Scientist: The target is a Bdellovibrionales protein, regulatory protein FmdB zinc ribbon domain-containing protein: MSAETIQVEKLPAVATNMYYACKKCDADRYHKVIAHVDSERAKIECEVCGSVKTYRVKKTKAGVKKTTTRRRKSKTPADIWAELKETVDVASPMTYDMKQRFEANSAIEHPKFGLGVVTEVQALKIHVTFEDGDRYLVHNRG

The starting nanobody, numbered sequentially along its chain, is: QVQLQESGGGLVQAGGSLRLSCAASGNISRGFERGWYRQAPGKEREFVAAIEQYDYTGYADSVKGRFTISRDNAKNTVYLQMNSLKPEDTAVYYCASDLDEYWGQGTQVTVSS

Structure prediction before any mutation:
């Protein structure tokens, strides 16, 4: 019988920033962490439009089965990652360096996050999919 | 609005060191990226160093190994430690925030032979 174990990422500290989707802006924006509601939830404020929303750290329960949902199964970050590895050449990744320019559908090796695939490119930032999830990183800085 | 104020510039002999500071004022809530640039007389402004939200850093090749960018989030301040200074490091140094959206007014660094 497995005990219910919850693995929870820590909330960002109050008064720090985080990059997050803003529905009002219909874009990803920097948000300020205003306050922690509890150990798992924080109020965050979009720095562009001022909208406030609640951010919840992701919970991962070891051994938990999804037993009551019959809707279409959502892909996990690992599922998305596995699919990207099948379509993108990851054998010779470029080392991440914020000065380097990266291209969509190319592999990178990040010093902290490991192997990732660039899925979107903007002038000074890239969207990168790693096995453990997505991040925006600085690129073309130089 | 974010306001940035540089300090710590001055005159130093070649081989010497300086530490620049960039304090952000107001309710700065942006910590995605902070950077340093410099502009020598008659030249275009050039990238020097940046630090991003995961504390990863990047440096121009001309300063790598000699300059170190760091930050103190409690003070909303970013530092540029400049060691082994050369006359060609002479410039006005600017700090910038959030992919160059905000800029300071600059601080002069002069490195004498």
């Amino acid at each position: 019988m497995s005990a219910e174990t919850i693995q929870v990422e820590k909330l960002p500290a109050v008064a720090t920033n985080m990059y997050y989707a803003c529905k009002k802006c219909d874009a990803d924006r920097y948000h300020k962490v205003i306050a922690h509601v509890d150990s798992e939830r924080a109020k965050i404020e979009c720095e562009v439009c001022g909208s406030v929303k609640t951010y919840r750290v992701k919970k991962t329960k070891a051994g938990v089965k999804k037993t009551t949902t019959r809707r279409r199964k959502s892909k996990t970050p690992a599922d998305i990652w596995a699919e990207l590895k099948e379509t993108v050449d990851v054998a010779s990744p470029m080392t991440y360096d914020m000065k380097q320019r990266f291209e969509a559908n190319s592999a990178i090796e990040h010093p902290k996050f490991g192997l990732g695939v660039v899925t979107e490119v903007q002038a000074l930032k890239i969207h990168v999919t790693f096995e453990d999830g997505d991040r925006y990183l600085v690129h073309n800085r130089g | 609005q974010v306001q940035l104020q540089e300090s710590g510039g001055g005159l130093v002999q070649a081989g010497g060191s300086l530490r620049l500071s960039c304090a952000a004022s107001g309710n700065i809530s942006r910590g995605f990226e902070r950077g340093w640039y410099r502009q020598a007389p008659g030249k275009e402004r050039e990238f020097v160093a940046a630090i991003e939200q995961y504390d990863y850093t990047g440096y121009a090749d001309s300063v790598k190994g000699r300059f170190t960018i760091s930050r103190d989030n409690a003070k909303n301040t970013v530092y540029l430690q400049m060691n082994s200074l050369k006359p060609e490091d002479t410039a006005v140094y600017y700090c910038a925030s959030d992919l160059d959206e905000y800029w300071g007014q600059g601080t002069q660094v002069t490195v004498s032979s």

Colleague: Every structure and binding effect here is computed rather than measured.

Scientist: Binder S29, in CDR1, has no steady target contact. Is S29→L predicted to make the binder less effective?

Colleague: No, about equally effective. Leucine finds no lasting partner either, so the parent sequence keeps serine.

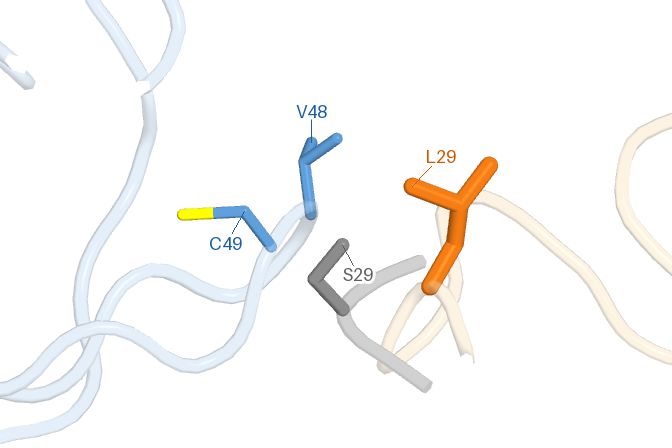
S29→L near target V48 and C49, with the old side chain gray, the new one orange and target residues blue. In every panel, a dashed line is a polar contact in that particular model; the text goes by what most predictions agree on, which may be fewer bonds.

Scientist: In CDR2, Y54 rests against target F113, R135 and L137, while Y56 touches Y96 and P111 and hydrogen-bonds to Y96's backbone. Up, down or flat: predicted binding after Y54→W/Y56→G?

Colleague: Roughly flat, so neither is kept. Tryptophan retains F113 and L137, while glycine only grazes M98. The pose shifts, and new CDR1 bonds to target V48 and E45 may offset the losses.

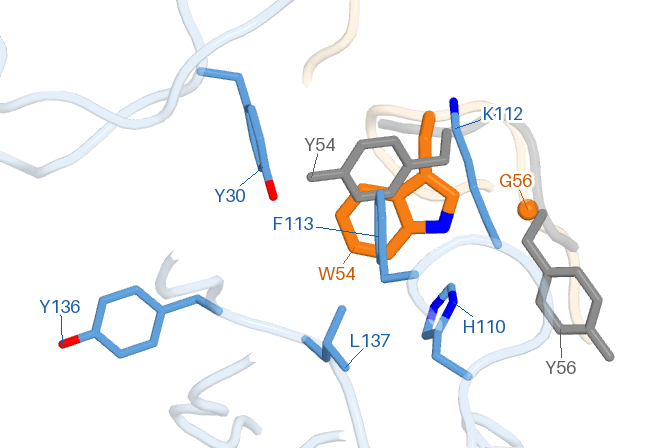
Y54→W/Y56→G with target H110, K112, F113 and L137.

Scientist: Also in CDR2, A50 sits against target M98, which G58 only brushes. Does A50→M/G58→V enhance modelled binding?

Colleague: No, it reduces it, and both are dropped. No reliable pose emerges. Larger side chains may crowd M98, though either change could be responsible.

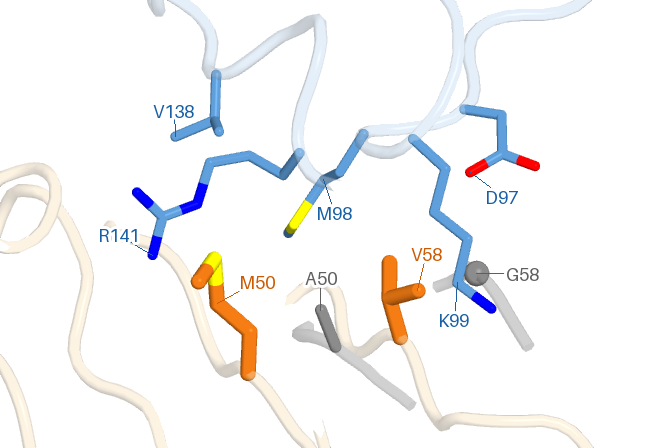
A50→M/G58→V with target D97, M98 and K99.

Scientist: CDR1's F32 contacts target Y136 and V138. Would F32→Y/A50→E, which also alters that alanine beside M98, count as affinity-maturing?

Colleague: No, it erodes predicted affinity and is discarded. The binder has no convincing placement. Adding a hydroxyl or a charge at a nonpolar contact could be costly, but the two effects can't be separated.

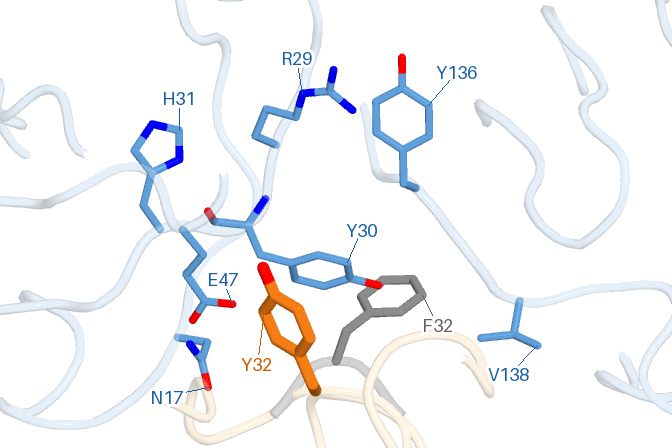
F32→Y with target E47, Y136 and V138.

Scientist: CDR3's D100 forms a salt bridge with target R141. Is F32→L/D100→N, which also removes the ring on Y136 and V138, expected to weaken binding?

Colleague: No, it is about equal, and the parent sequence stays. In a shifted pose, leucine just reaches V138 and asparagine hydrogen-bonds to R141. A neutral polar partner may suffice for that arginine.

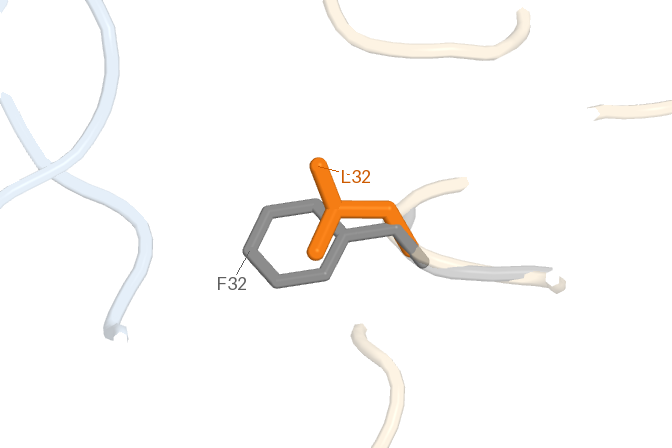
The binder's F32→L change in close-up.

Scientist: CDR2's T57 makes only glancing contact with target M98. Does predicted binding go up, down or stay flat after T57→W?

Colleague: Down, so threonine stays. With no dependable pose, contacts can't explain why, but the large indole may not fit there.

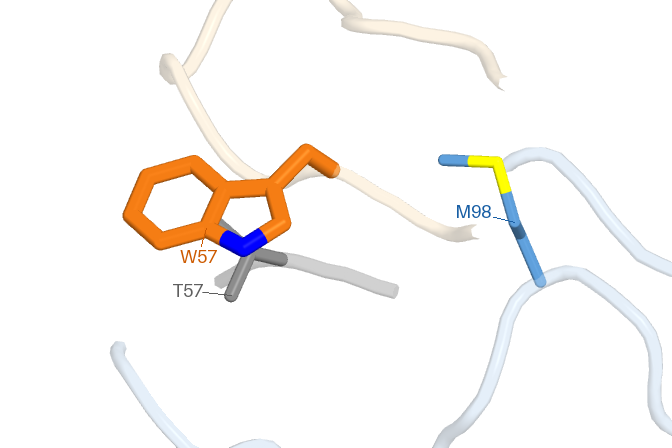
T57→W beside target M98.

Scientist: CDR3's L99 lies against target L124 and V138. Does L99→W enhance predicted binding?

Colleague: Yes, greatly, and this candidate becomes the parent sequence. Tryptophan spans target K125, Y136, L137 and V138, probably because its broad ring covers these strands better than leucine. As the pose adjusts, binder E52 reaches L137, Y54's backbone bonds to K112, and F32 leaves V138.

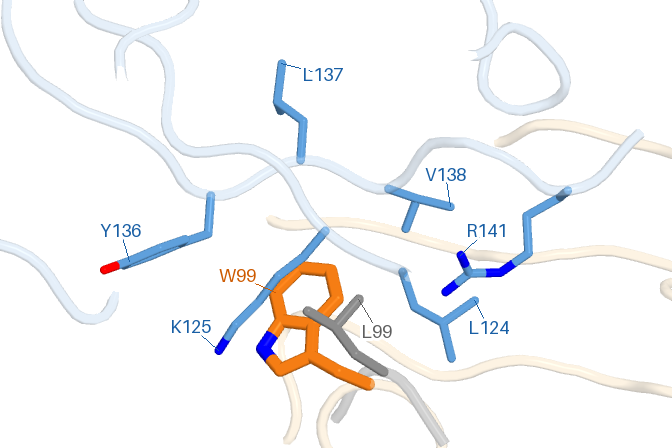
L99→W with target L124, K125, Y136, L137 and V138.

Scientist: Binder F32 now lacks a steady contact, and Y54 touches target F113, with a backbone hydrogen bond to K112. Would F32→L/Y54→M mature affinity?

Colleague: Yes, predicted affinity improves, and both join the parent sequence. Leucine meets target V48. Methionine keeps tyrosine's contacts and adds A15, T16 and N17. The pose moves, letting binder R30 and G31 form backbone-to-backbone hydrogen bonds with target E47. Anchoring CDR1 may help, though neither change can claim the gain alone.

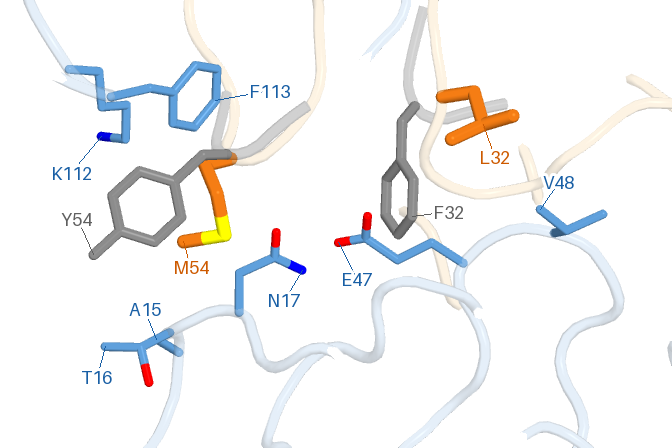
F32→L/Y54→M with target A15, T16, N17, V48 and F113.

Scientist: Binder W99 covers target K125, Y136 and V138, and D100 pairs with R141. Does W99→L/D100→G leave the binder less effective in the predictions?

Colleague: Yes, far less, so both are rejected. Leucine misses Y136, glycine holds nothing steadily, and binder R30, G31 and Q53 lose their bonds to target E47. Giving up the ring and the salt bridge together seems to loosen the other loops too.

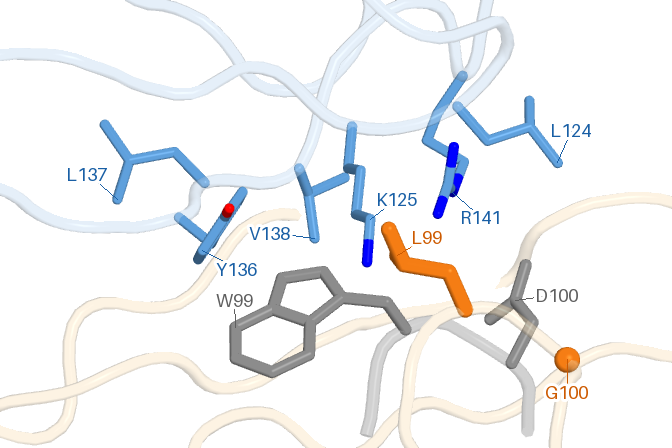
W99→L/D100→G with target K125, Y136, V138 and R141.

Scientist: Binder L32 touches target V48. CDR2's E52 lies against M98, L137 and V138, hydrogen-bonding to Y96 and V138's backbone. Up, down or flat for modelled binding after L32→I/E52→V?

Colleague: Sharply down, with no trustworthy pose, and neither is kept. Valine cannot make glutamate's side-chain hydrogen bonds, a plausible cause, although isoleucine's different branching may also matter.

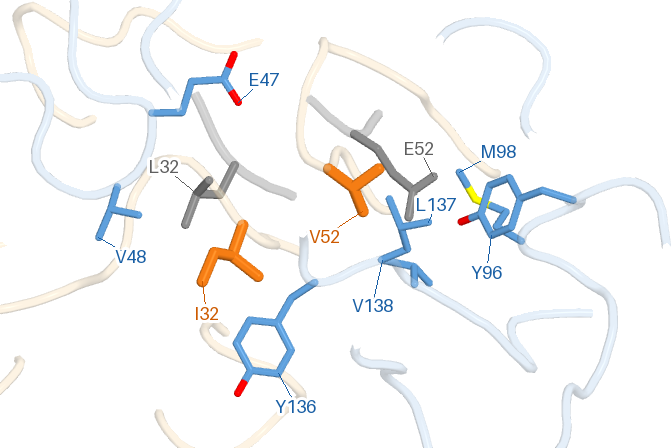
L32→I/E52→V with target V48, Y96, M98, L137 and V138.

Scientist: CDR1's R30 bonds to target E47 through their backbones. CDR2's Q53 also hydrogen-bonds to E47 and touches R135. Is R30→S/Q53→K expected to enhance binding?

Colleague: No, to reduce it, so the parent sequence stands. Lysine forms salt bridges with target E45 and E47, but the pose shifts, serine has no stable contact, and binder G31 and L32 lose E47 and V48. The new charge pairs apparently don't repay CDR1's lost grip.

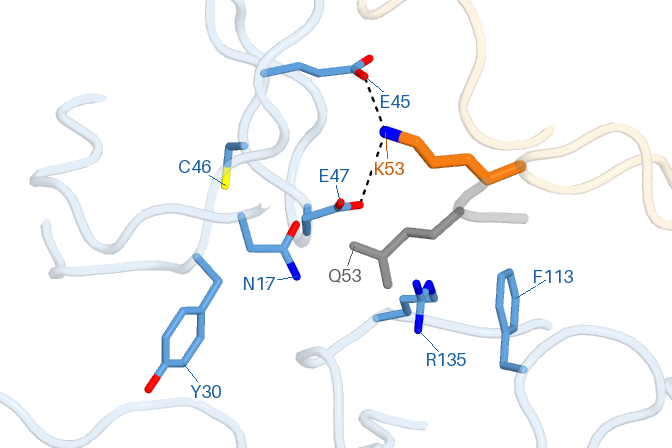
Q53→K with target E45, E47 and R135.

Scientist: In CDR1, G31 has its backbone bond to target E47, and L32 rests on V48. Would G31→H/L32→M be affinity-maturing?

Colleague: Yes, computed affinity rises, making this the parent sequence. Histidine scarcely touches target E45, while methionine lies along E47, V48, C49 and G50. Binder S29 gains G50 and a hydrogen bond to E45, and D98 pairs with target K24. That wider coverage may outweigh the lost bonds to E47, though the changes aren't tested separately.

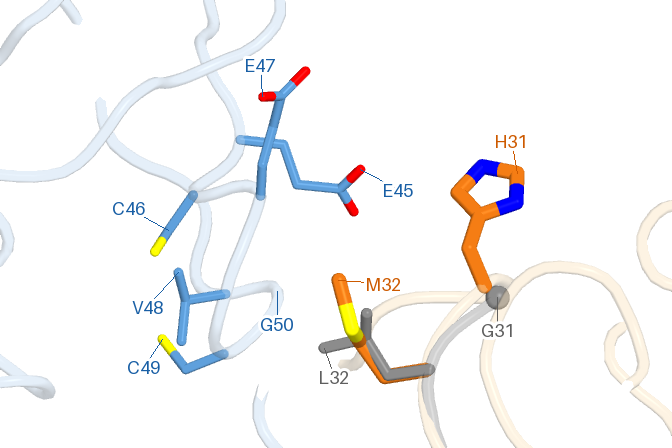
G31→H/L32→M with target E45 through G50.

Scientist: CDR3's E101 has a salt bridge with target K24, which Y102 skims. Is E101→D/Y102→K predicted to make the binder less effective?

Colleague: Yes, much less, and both are dropped. Neither new residue holds the target, the pose shifts, and binder S29 and M32 lose contacts. Aspartate may be too short to reach K24, and the added lysine may repel it.

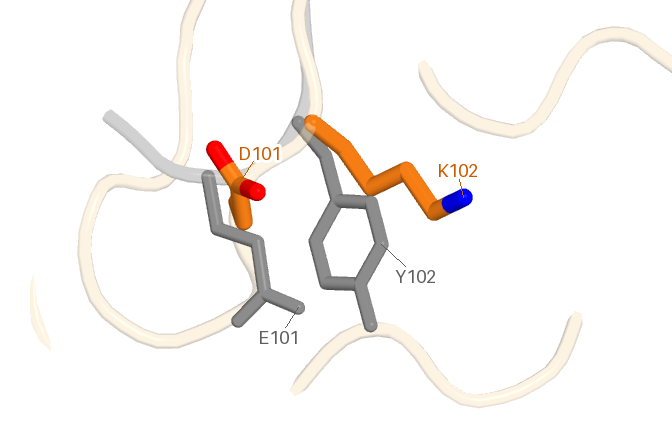
The binder's E101→D/Y102→K changes in close-up.

Scientist: Binder Q53 now only brushes target E47, F113 and R135, while D100 still pairs with R141. Up, down or flat: expected binding after Q53→H/D100→M?

Colleague: Down, so neither is carried forward. Histidine reaches target N17 and Y30, and methionine touches L124 and R141 but cannot form a salt bridge. In the altered pose, binder M32 slips off C49 and G50, and S29 loses E45. The added packing seems a poor trade.

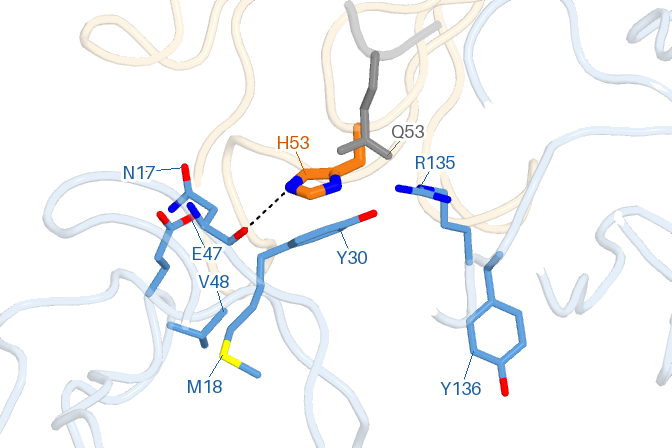
Q53→H with target N17, Y30, E47 and R135.

Scientist: Binder M54 touches target F113, and Y56 nestles among Y96, M98, H110, P111 and K112. Does M54→Q/Y56→M enhance predicted binding?

Colleague: No, it reduces it greatly, leaving no credible pose. Polar glutamine may suit F113 poorly, or methionine may not replace the ring's packing. An earlier parent sequence tolerates glycine at 56 alongside W54, so tyrosine isn't always essential.

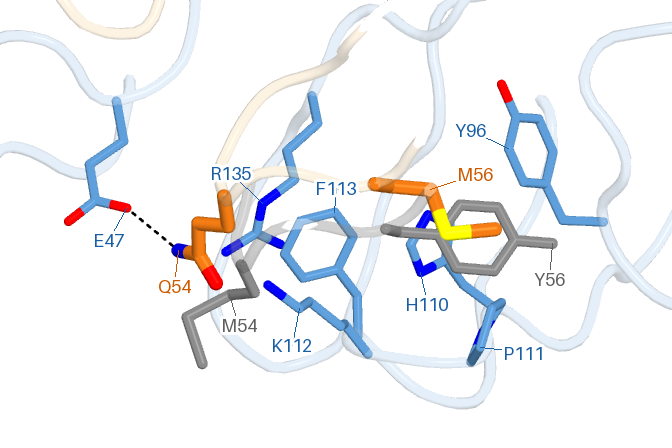
M54→Q/Y56→M with target Y96, H110, P111, K112 and F113.

Scientist: Which candidate is best overall?

Colleague: The one carrying G31→H/F32→M/Y54→M/L99→W, predicted to bind far better than the start, with a confidently modelled interface: QVQLQESGGGLVQAGGSLRLSCAASGNISRHMERGWYRQAPGKEREFVAAIEQMDYTGYADSVKGRFTISRDNAKNTVYLQMNSLKPEDTAVYYCASDWDEYWGQGTQVTVSS

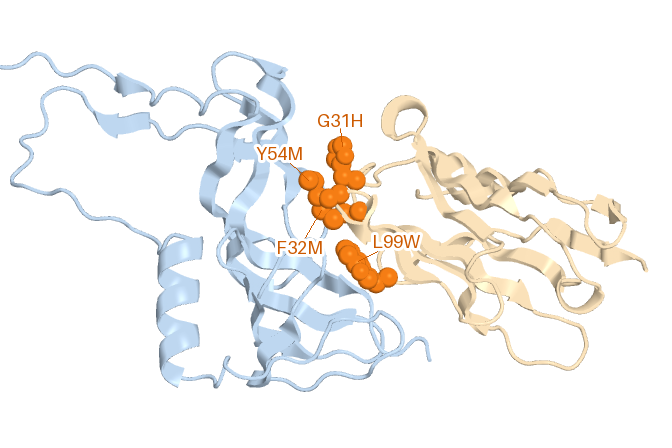
The final complex, target pale blue and binder pale orange, with side chains that differ from the start as orange spheres.

Scientist: What does this target want from a binder?

Colleague: Most clearly, the predictions favor a large aromatic at binder 99, covering target K125, Y136 and V138. They also favor flexible nonpolar side chains at 32, along target E47 to G50, and at 54, against F113, though that evidence comes from paired changes.

The preferred design keeps binder E52 hydrogen-bonded to target Y96 and V138, and Y56 packed around P111. Its acidic residues meet the target's basic ones: D100 with R141, D98 and E101 with K24, and framework D61 with K99.

The predictions argue against bulk near target M98, at binder 57 and possibly 50 and 58, against removing polar partners at 52 and 100, and against added contacts that come at the cost of CDR1's hold on the target.